Mutating a nanobody against a Solirubrobacterales ABM domain

Target, an ABM domain-containing protein from a Solirubrobacterales bacterium: MASLVVPAGGVIRVSCATFDPSRLAEVEQMLRDTATYLLPAIKRLNGMLGYYAGASPEGSVVAVSLWDSEDHAKQMASLKKMTVDARKDAEAVGVSPPTIVNHPLAWQI

Starting nanobody: QVQLQESGGGTVQPGGSLKLSCSAAPELYSRLKRMGWFRQAPGQEREFVAGIDLRETGTYYADSVKGRFTISRDNAMNAVYLQMNSVKAEDTAVYYCAARFGFFDVEEPEYYAYWGQGTQVTVSS

Computed backbone of the complex, before any changes:
């Protein structure tokens, strides 16, 4: 199995939010719909090494992304397709405002 | 499965009119944010023609068609229309209906998730 290698100085970006578990199907559809415009936009950014999103039946939704530097991870804060479009679509299905934290890489395998 | 279906293409004389239609599957239409039209002439890149917001009031036009083309929608029919008036030879192209989620970069084709198969419009004497 091929492994992703994050260089020294790399960053783990975690965006986490909550929603009513009874709306899981709507959140899952929202994730699929928003991907159609988010993925092309995120792929144009510098230094993105991986991007993962998911929703749990317990009412948690998370996006985890890997970056070669904190400066490159900060590009997400200026991406209007994420900060405006996707935020509105998530709110429409009851997803809370997210908590976003950048974590310097400690180790990887 | 066909998600977008175009109709209304054909041959029209310069200065004439033509109306294009595009319908979407009902469950898709209810989630879409915008639909629009792109066109491609032989040897050229696909270019934006017009777009319309399905849940808001915005309409958008390429400069080359402003004042001549009108985009409209009928949410009850899950459809959008492009009324082409005062057509010119340079309007000859395959016209593609396109549909998307999200709003930013209205003219960029890579942000459109669904596309019709295209309908030919030919402007000839």

The site is helical, and residues are numbered sequentially along each chain, not by an antibody scheme. From the nanobody's CDR3, Phe101, Tyr111 and Ala113 cover the target's Asp33 to Ala41 stretch, while Phe103 and Phe104 make backbone hydrogen bonds to target Asp85. Binder Arg31, Lys33, Asp105 and Glu110 form salt bridges with target Asp33, Asp89, Lys81 and Arg44, respectively.

All structures and binding outcomes here are computed predictions, not measurements. Each mutant is made from and compared with the reference, the best nanobody so far.

1. E110T/Y111F/A113G is predicted to weaken binding greatly. Thr110 lacks the charge that pairs with target Arg44, and Gly113 lacks the methyl group resting on target Thr36, while Phe111 keeps an aromatic ring. No reliable pose emerges to show which change matters.

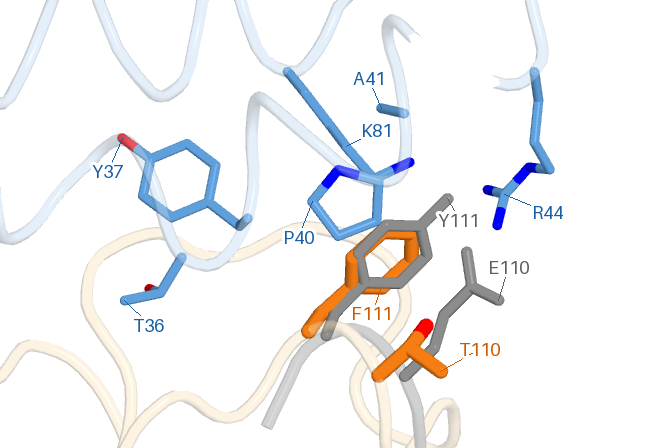
Y111F and E110T near target Tyr37, Pro40 and Arg44, with old side chains gray, new ones orange and target residues blue. The close-ups each come from a single predicted structure, whose polar contacts are dashed; only those that persist from model to model count as bonds in the text.

2. With F101V/E108S, the binder may well bind far less avidly, and its placement is uncertain. Binder Glu108 has no steady contact to lose, so suspicion falls on Val101, probably too short to cover target Asp33, Thr36 and Tyr37 as phenylalanine does.

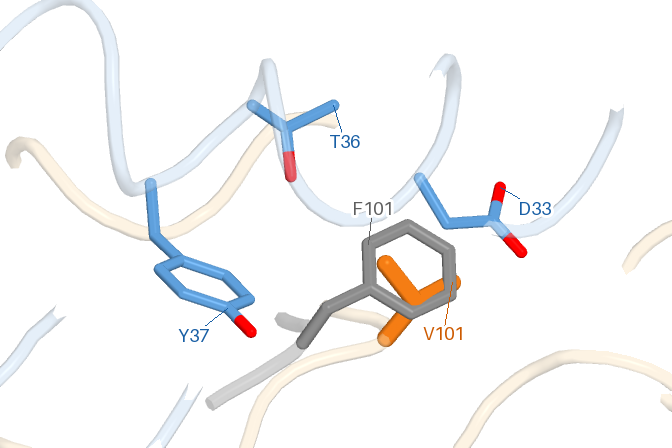
F101V with target Asp33, Thr36 and Tyr37.

3. In the R31E/D105S/Y111L mutant, the modelled hold on the target is much weaker, with no dependable pose. Glu31 would face target Asp33 with a like charge, Ser105 cannot form the salt bridge to target Lys81, and Leu111 gives up the flat ring against target Tyr37 and Pro40.

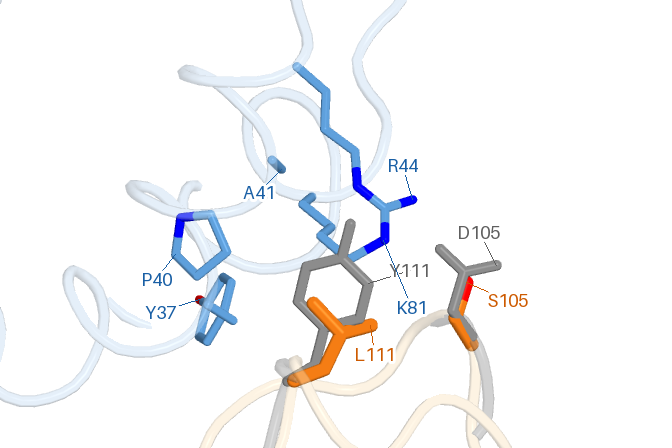
Y111L and D105S overlaid on the reference pose, near target Tyr37, Pro40 and Lys81.

4. Relative to the reference, F103H/F104I/Y111T is expected to bind far worse. His103 and Ile104 keep their hydrogen bonds to target Asp85, as backbone bonds can when side chains change. However, Ile104 loses target Val84, and Thr111 retains Tyr37 but loses Pro40, Ala41 and Lys81. Thinner packing is the likely cost.

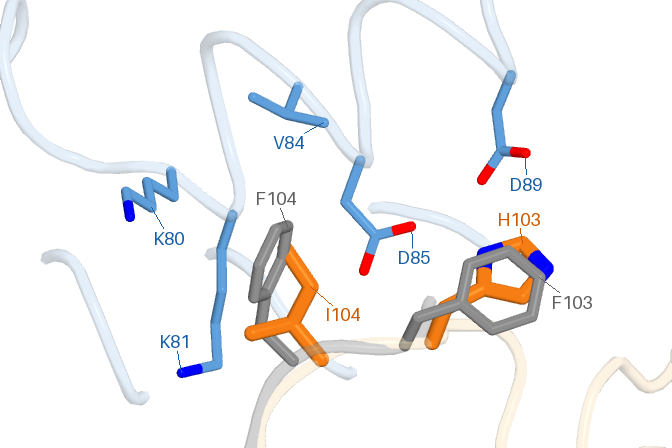
F104I and F103H with target Lys80, Val84 and Asp85.

5. F101I/F104L: predicted binding deteriorates sharply. Ile101 still meets target Asp33 but no longer Thr36 or Tyr37, while Leu104 trades target Val84 for Lys81. Binder Arg31 gains packing against Asp33, apparently too little to compensate. Hydrophobic character alone seems a poor substitute for these rings.

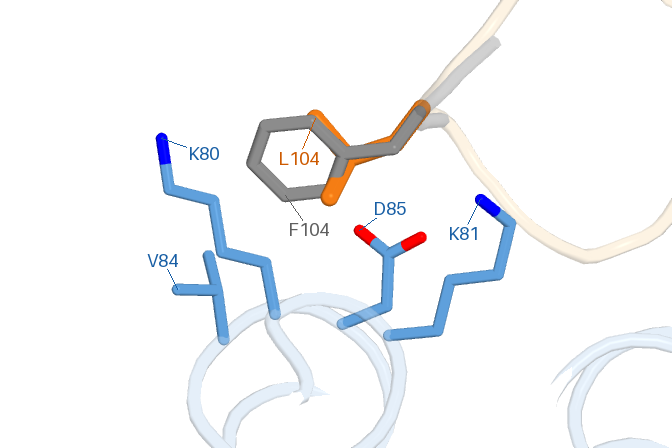
F104L with target Lys80, Lys81, Val84 and Asp85.

6. F101D/E110D severely weakens computed binding and leaves the pose unresolved. Asp101 would replace a nonpolar ring with a carboxylate beside target Asp33, inviting repulsion. Asp110 keeps its charge but has less reach toward target Arg44.

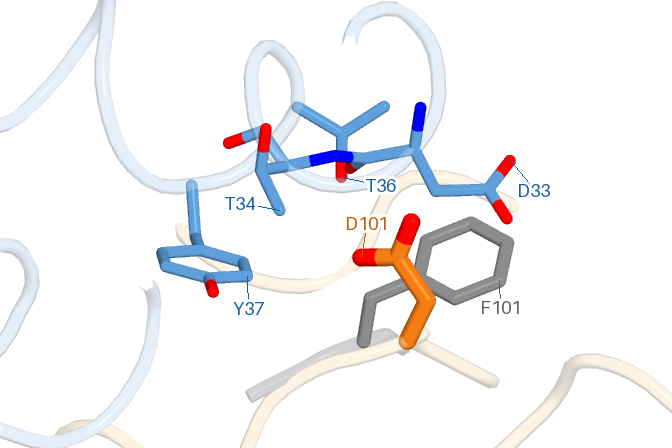
F101D overlaid on the reference pose, near target Asp33, Thr36 and Tyr37.

7. With F104Y/Y111P/A113L, the binder is predicted to bind much less avidly, in no well-defined orientation. Pro111 removes a broad packing surface and restricts the loop's backbone. Tyr104 adds a hydroxyl near target Val84, and Leu113 may crowd target Thr36.

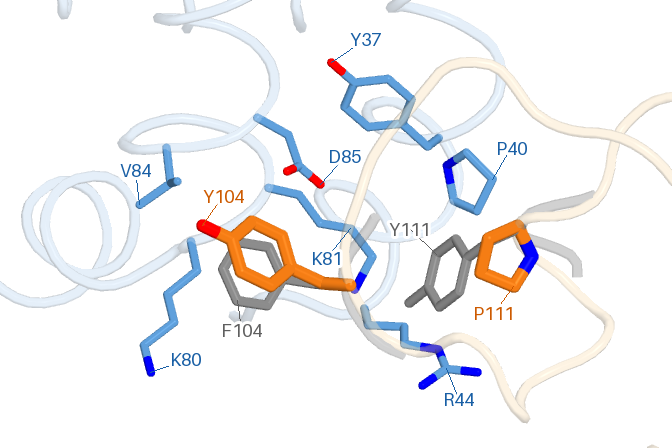
F104Y and Y111P overlaid on the reference pose, near target Tyr37, Pro40 and Val84.

8. In the R31K/F101Y/F104W mutant, the predicted hold is far weaker. Lys31 preserves the charge facing target Asp33, and Tyr101 and Trp104 remain aromatic, yet no convincing complex forms. Exact size and shape may matter as well as chemical class.

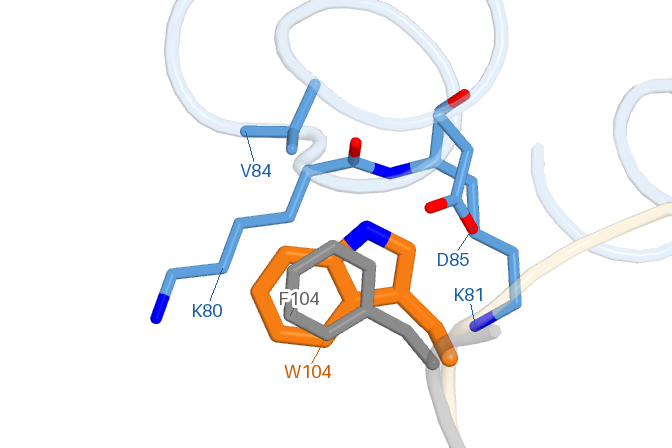
F104W overlaid on the reference pose, near target Lys80, Val84 and Asp85.

9. Relative to the reference, K33N/F101I/Y111H probably binds far worse, and the model cannot place it reliably. Binder Asn33 forfeits the salt bridge to target Asp89. Ile101 covered less surface in mutant 5, and His111 offers target Pro40 and Ala41 a smaller, more polar ring.

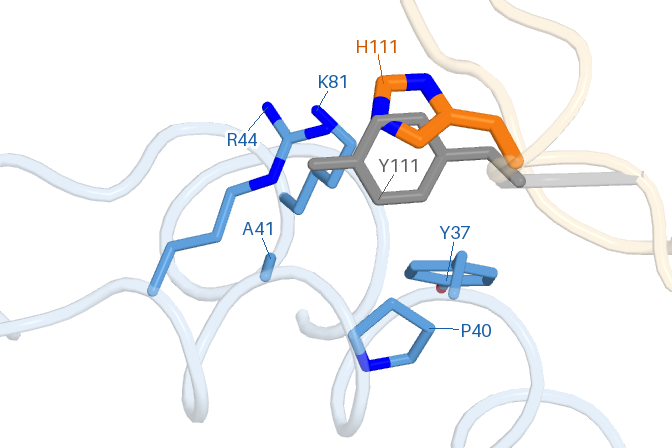
Y111H overlaid on the reference pose, near target Tyr37, Pro40 and Ala41.

10. F101K/D105P: computed binding falls steeply, with no settled pose. Lys101 could in principle pair with target Asp33, but offers no ring to Tyr37. Pro105 removes the charge facing target Lys81 and may distort the loop.

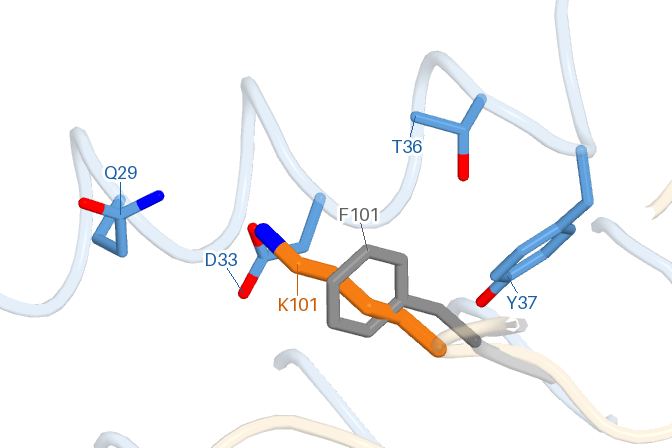
F101K overlaid on the reference pose, near target Asp33, Thr36 and Tyr37.

11. R100K/F101Y/F104N is expected to weaken binding drastically, and its pose is unreliable. Binder Arg100 only grazes target Tyr37, so the other mutations are likelier causes. Tyr101 adds a hydroxyl at a packed position, and small, polar Asn104 would cover target Lys80 and Val84 poorly.

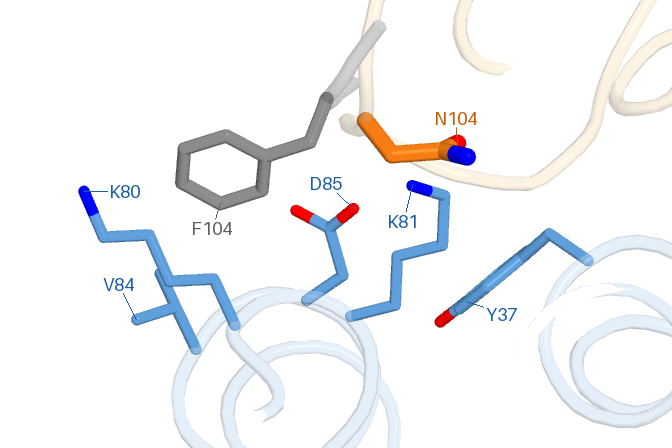
F104N overlaid on the reference pose, near target Lys80, Val84 and Asp85.

12. With S30R/E108D, the binder is predicted to bind more avidly. Asp108 forms a salt bridge to target Arg44 that the longer glutamate did not, and binder Tyr111 now also lies against Arg44. Position 30 has no steady contact before or after. Better engagement of Arg44 is a plausible explanation, though neither mutation is tested alone. Both are carried forward in the new reference.

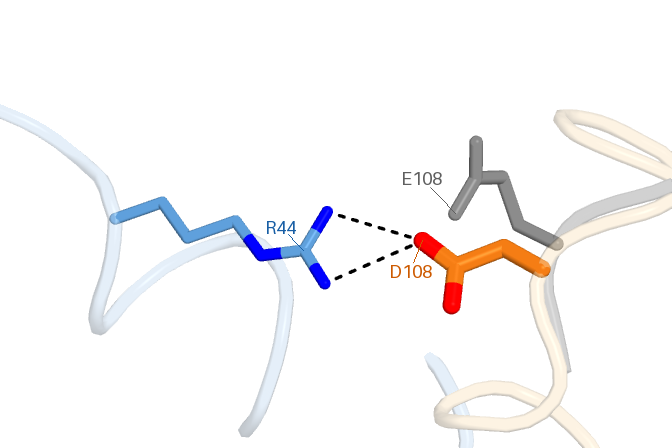
E108D with target Arg44.

13. In the R31Q/G102L mutant, the computed hold is much weaker and the docking uncertain. Gln31 gives up the salt bridge to target Asp33. Binder Gly102 just brushes target Tyr37 and Asp85, and there may be no room there for leucine.

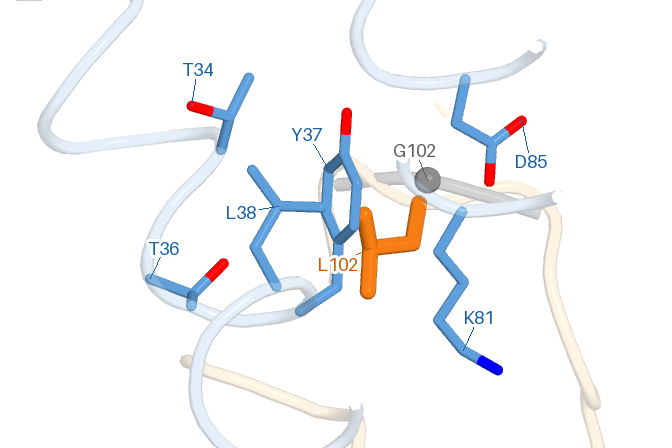
G102L overlaid on the reference pose, near target Tyr37, Leu38 and Asp85.

14. Relative to the reference, G102T/D108S/Y111S is predicted to bind far worse, without a trustworthy pose. Ser108 abandons the new salt bridge, and Ser111 is too small to reproduce tyrosine's packing, which now accompanies a hydrogen bond to target Arg44. Thr102 again puts a side chain where glycine has none.

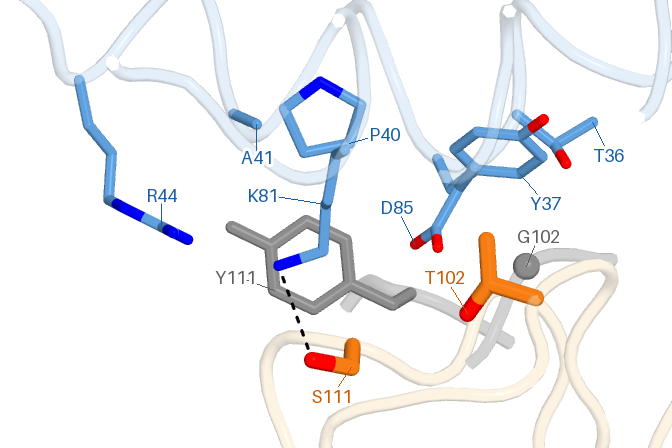
Y111S and G102T with target Tyr37, Pro40, Arg44 and Asp85.

15. F104W/Y111Q: modelled binding deteriorates greatly, and no clear arrangement emerges. Trp104 may be too bulky where phenylalanine now rests on target Lys80, Lys81, Val84 and Asp85. Gln111 can hydrogen-bond but presents no aromatic face to target Tyr37 and Pro40.

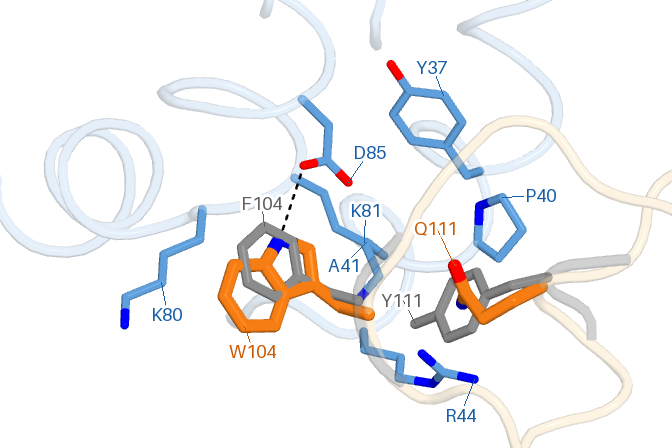
Y111Q and F104W with target Tyr37, Pro40, Lys80 and Asp85.

16. R31H/F104E markedly weakens predicted binding, leaving the pose in doubt. Mostly neutral His31 is a poor partner for target Asp33. Glu104 might attract target Lys80 or Lys81, but it sacrifices the ring and brings negative charge close to Asp85.

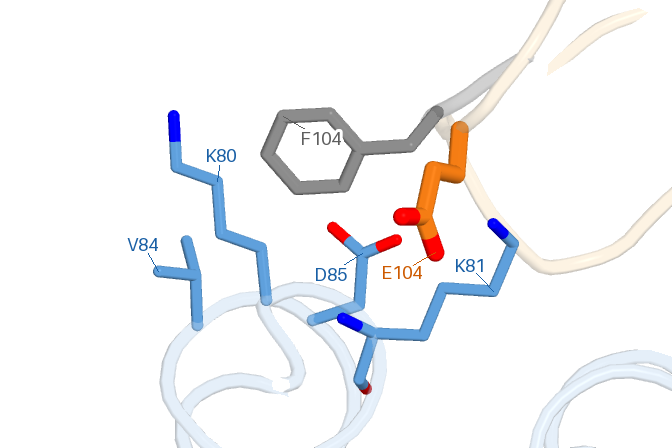
F104E overlaid on the reference pose, near target Lys80, Lys81 and Asp85.

17. With F101L/D105A, the binder may well bind far less avidly, and no firm pose is found. Leu101 is another aliphatic stand-in for the ring against target Tyr37, while Ala105 cannot pair with target Lys81. Either loss could contribute.

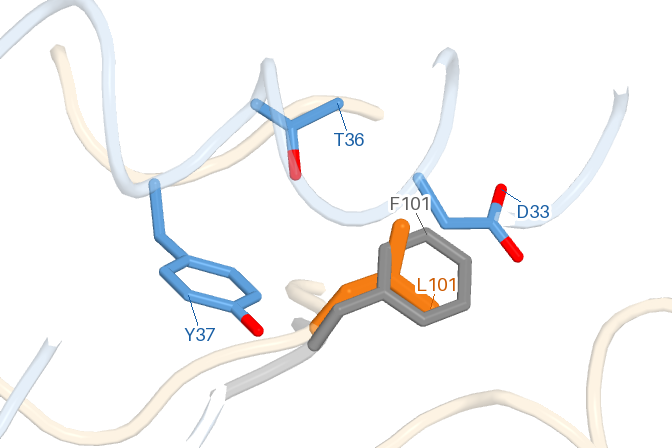
F101L with target Asp33, Thr36 and Tyr37.

18. In the F101D/Y111W mutant, the predicted hold is far weaker and the binding mode undetermined. Asp101 again sets an acid beside target Asp33. Trp111 may overfill the surface around target Pro40 and Ala41, but cannot be judged separately.

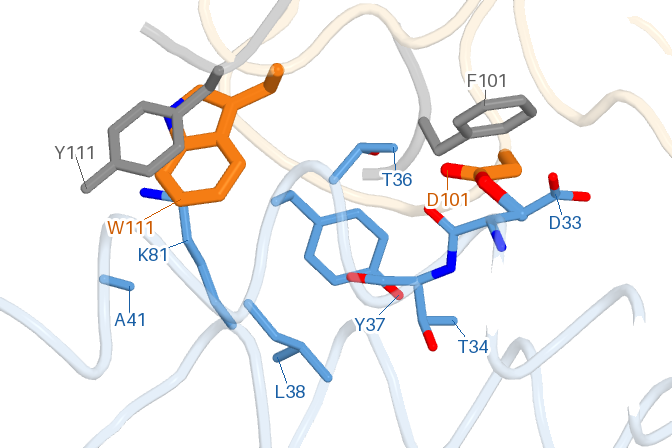
Y111W and F101D with target Asp33, Tyr37 and Ala41.

19. Relative to the reference, R34I/T57G/Y111F is predicted to bind better. Phe111 keeps the packing on target Tyr37, Pro40, Ala41 and Arg44, while losing the Lys81 contact and the hydrogen bond to Arg44. Binder positions 34 and 57 have no steady target contact before or after, so the contacts do not explain the gain. The tyrosine hydroxyl appears dispensable here, suggesting that mutant 1 suffered from its other changes. All three mutations are kept.

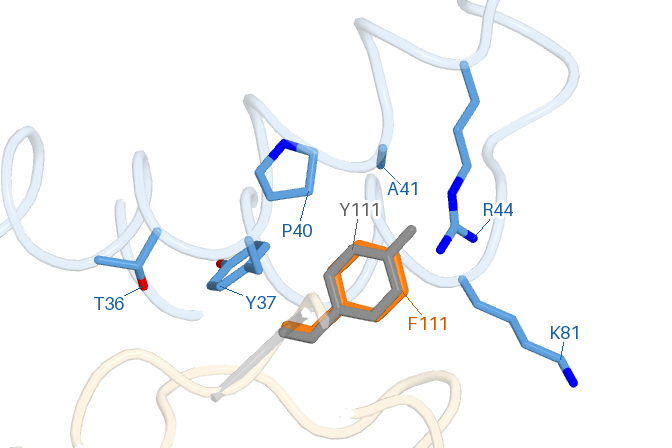
Y111F with target Tyr37, Pro40, Ala41 and Arg44.

The best design overall is mutant 19, which carries S30R/R34I/T57G/E108D/Y111F. It is predicted to bind better than the starting nanobody, and its modelled interface is moderately confident.

Final sequence: QVQLQESGGGTVQPGGSLKLSCSAAPELYRRLKIMGWFRQAPGQEREFVAGIDLREGGTYYADSVKGRFTISRDNAMNAVYLQMNSVKAEDTAVYYCAARFGFFDVEDPEFYAYWGQGTQVTVSS

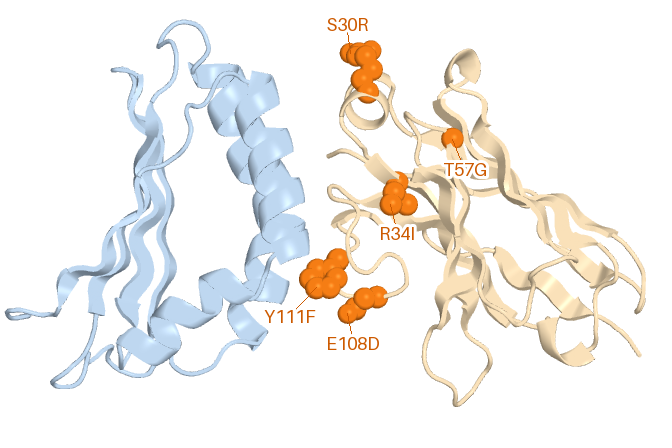
The final complex, with the target pale blue, the binder pale orange and side chains that differ from the start as orange spheres.

For this target, the predictions favor an aromatic CDR3 flanked by complementary charges. Binder Phe101 covers target Asp33 and Tyr37, Phe104 rests on Lys81 and Asp85, and phenylalanine or tyrosine at 111 spans Tyr37, Pro40, Ala41 and Arg44. The backbone at binder positions 103 and 104 bonds to target Asp85, and small residues suit positions 102 and 113.

Around this core, the favored charges are binder Arg31 for target Asp33, binder Lys33 for target Asp89, and binder Asp108 and Glu110 for target Arg44. Binder Asp105 is also retained, although its salt bridge to Lys81 is not seen in the final model.

The predictions argue against replacing Phe101 or Phe104, even with other aromatics, against aliphatic or small polar residues at 111, and against enlarging Gly102 or removing the paired charges. Since every mutant combines mutations, these preferences are inferred from patterns across them.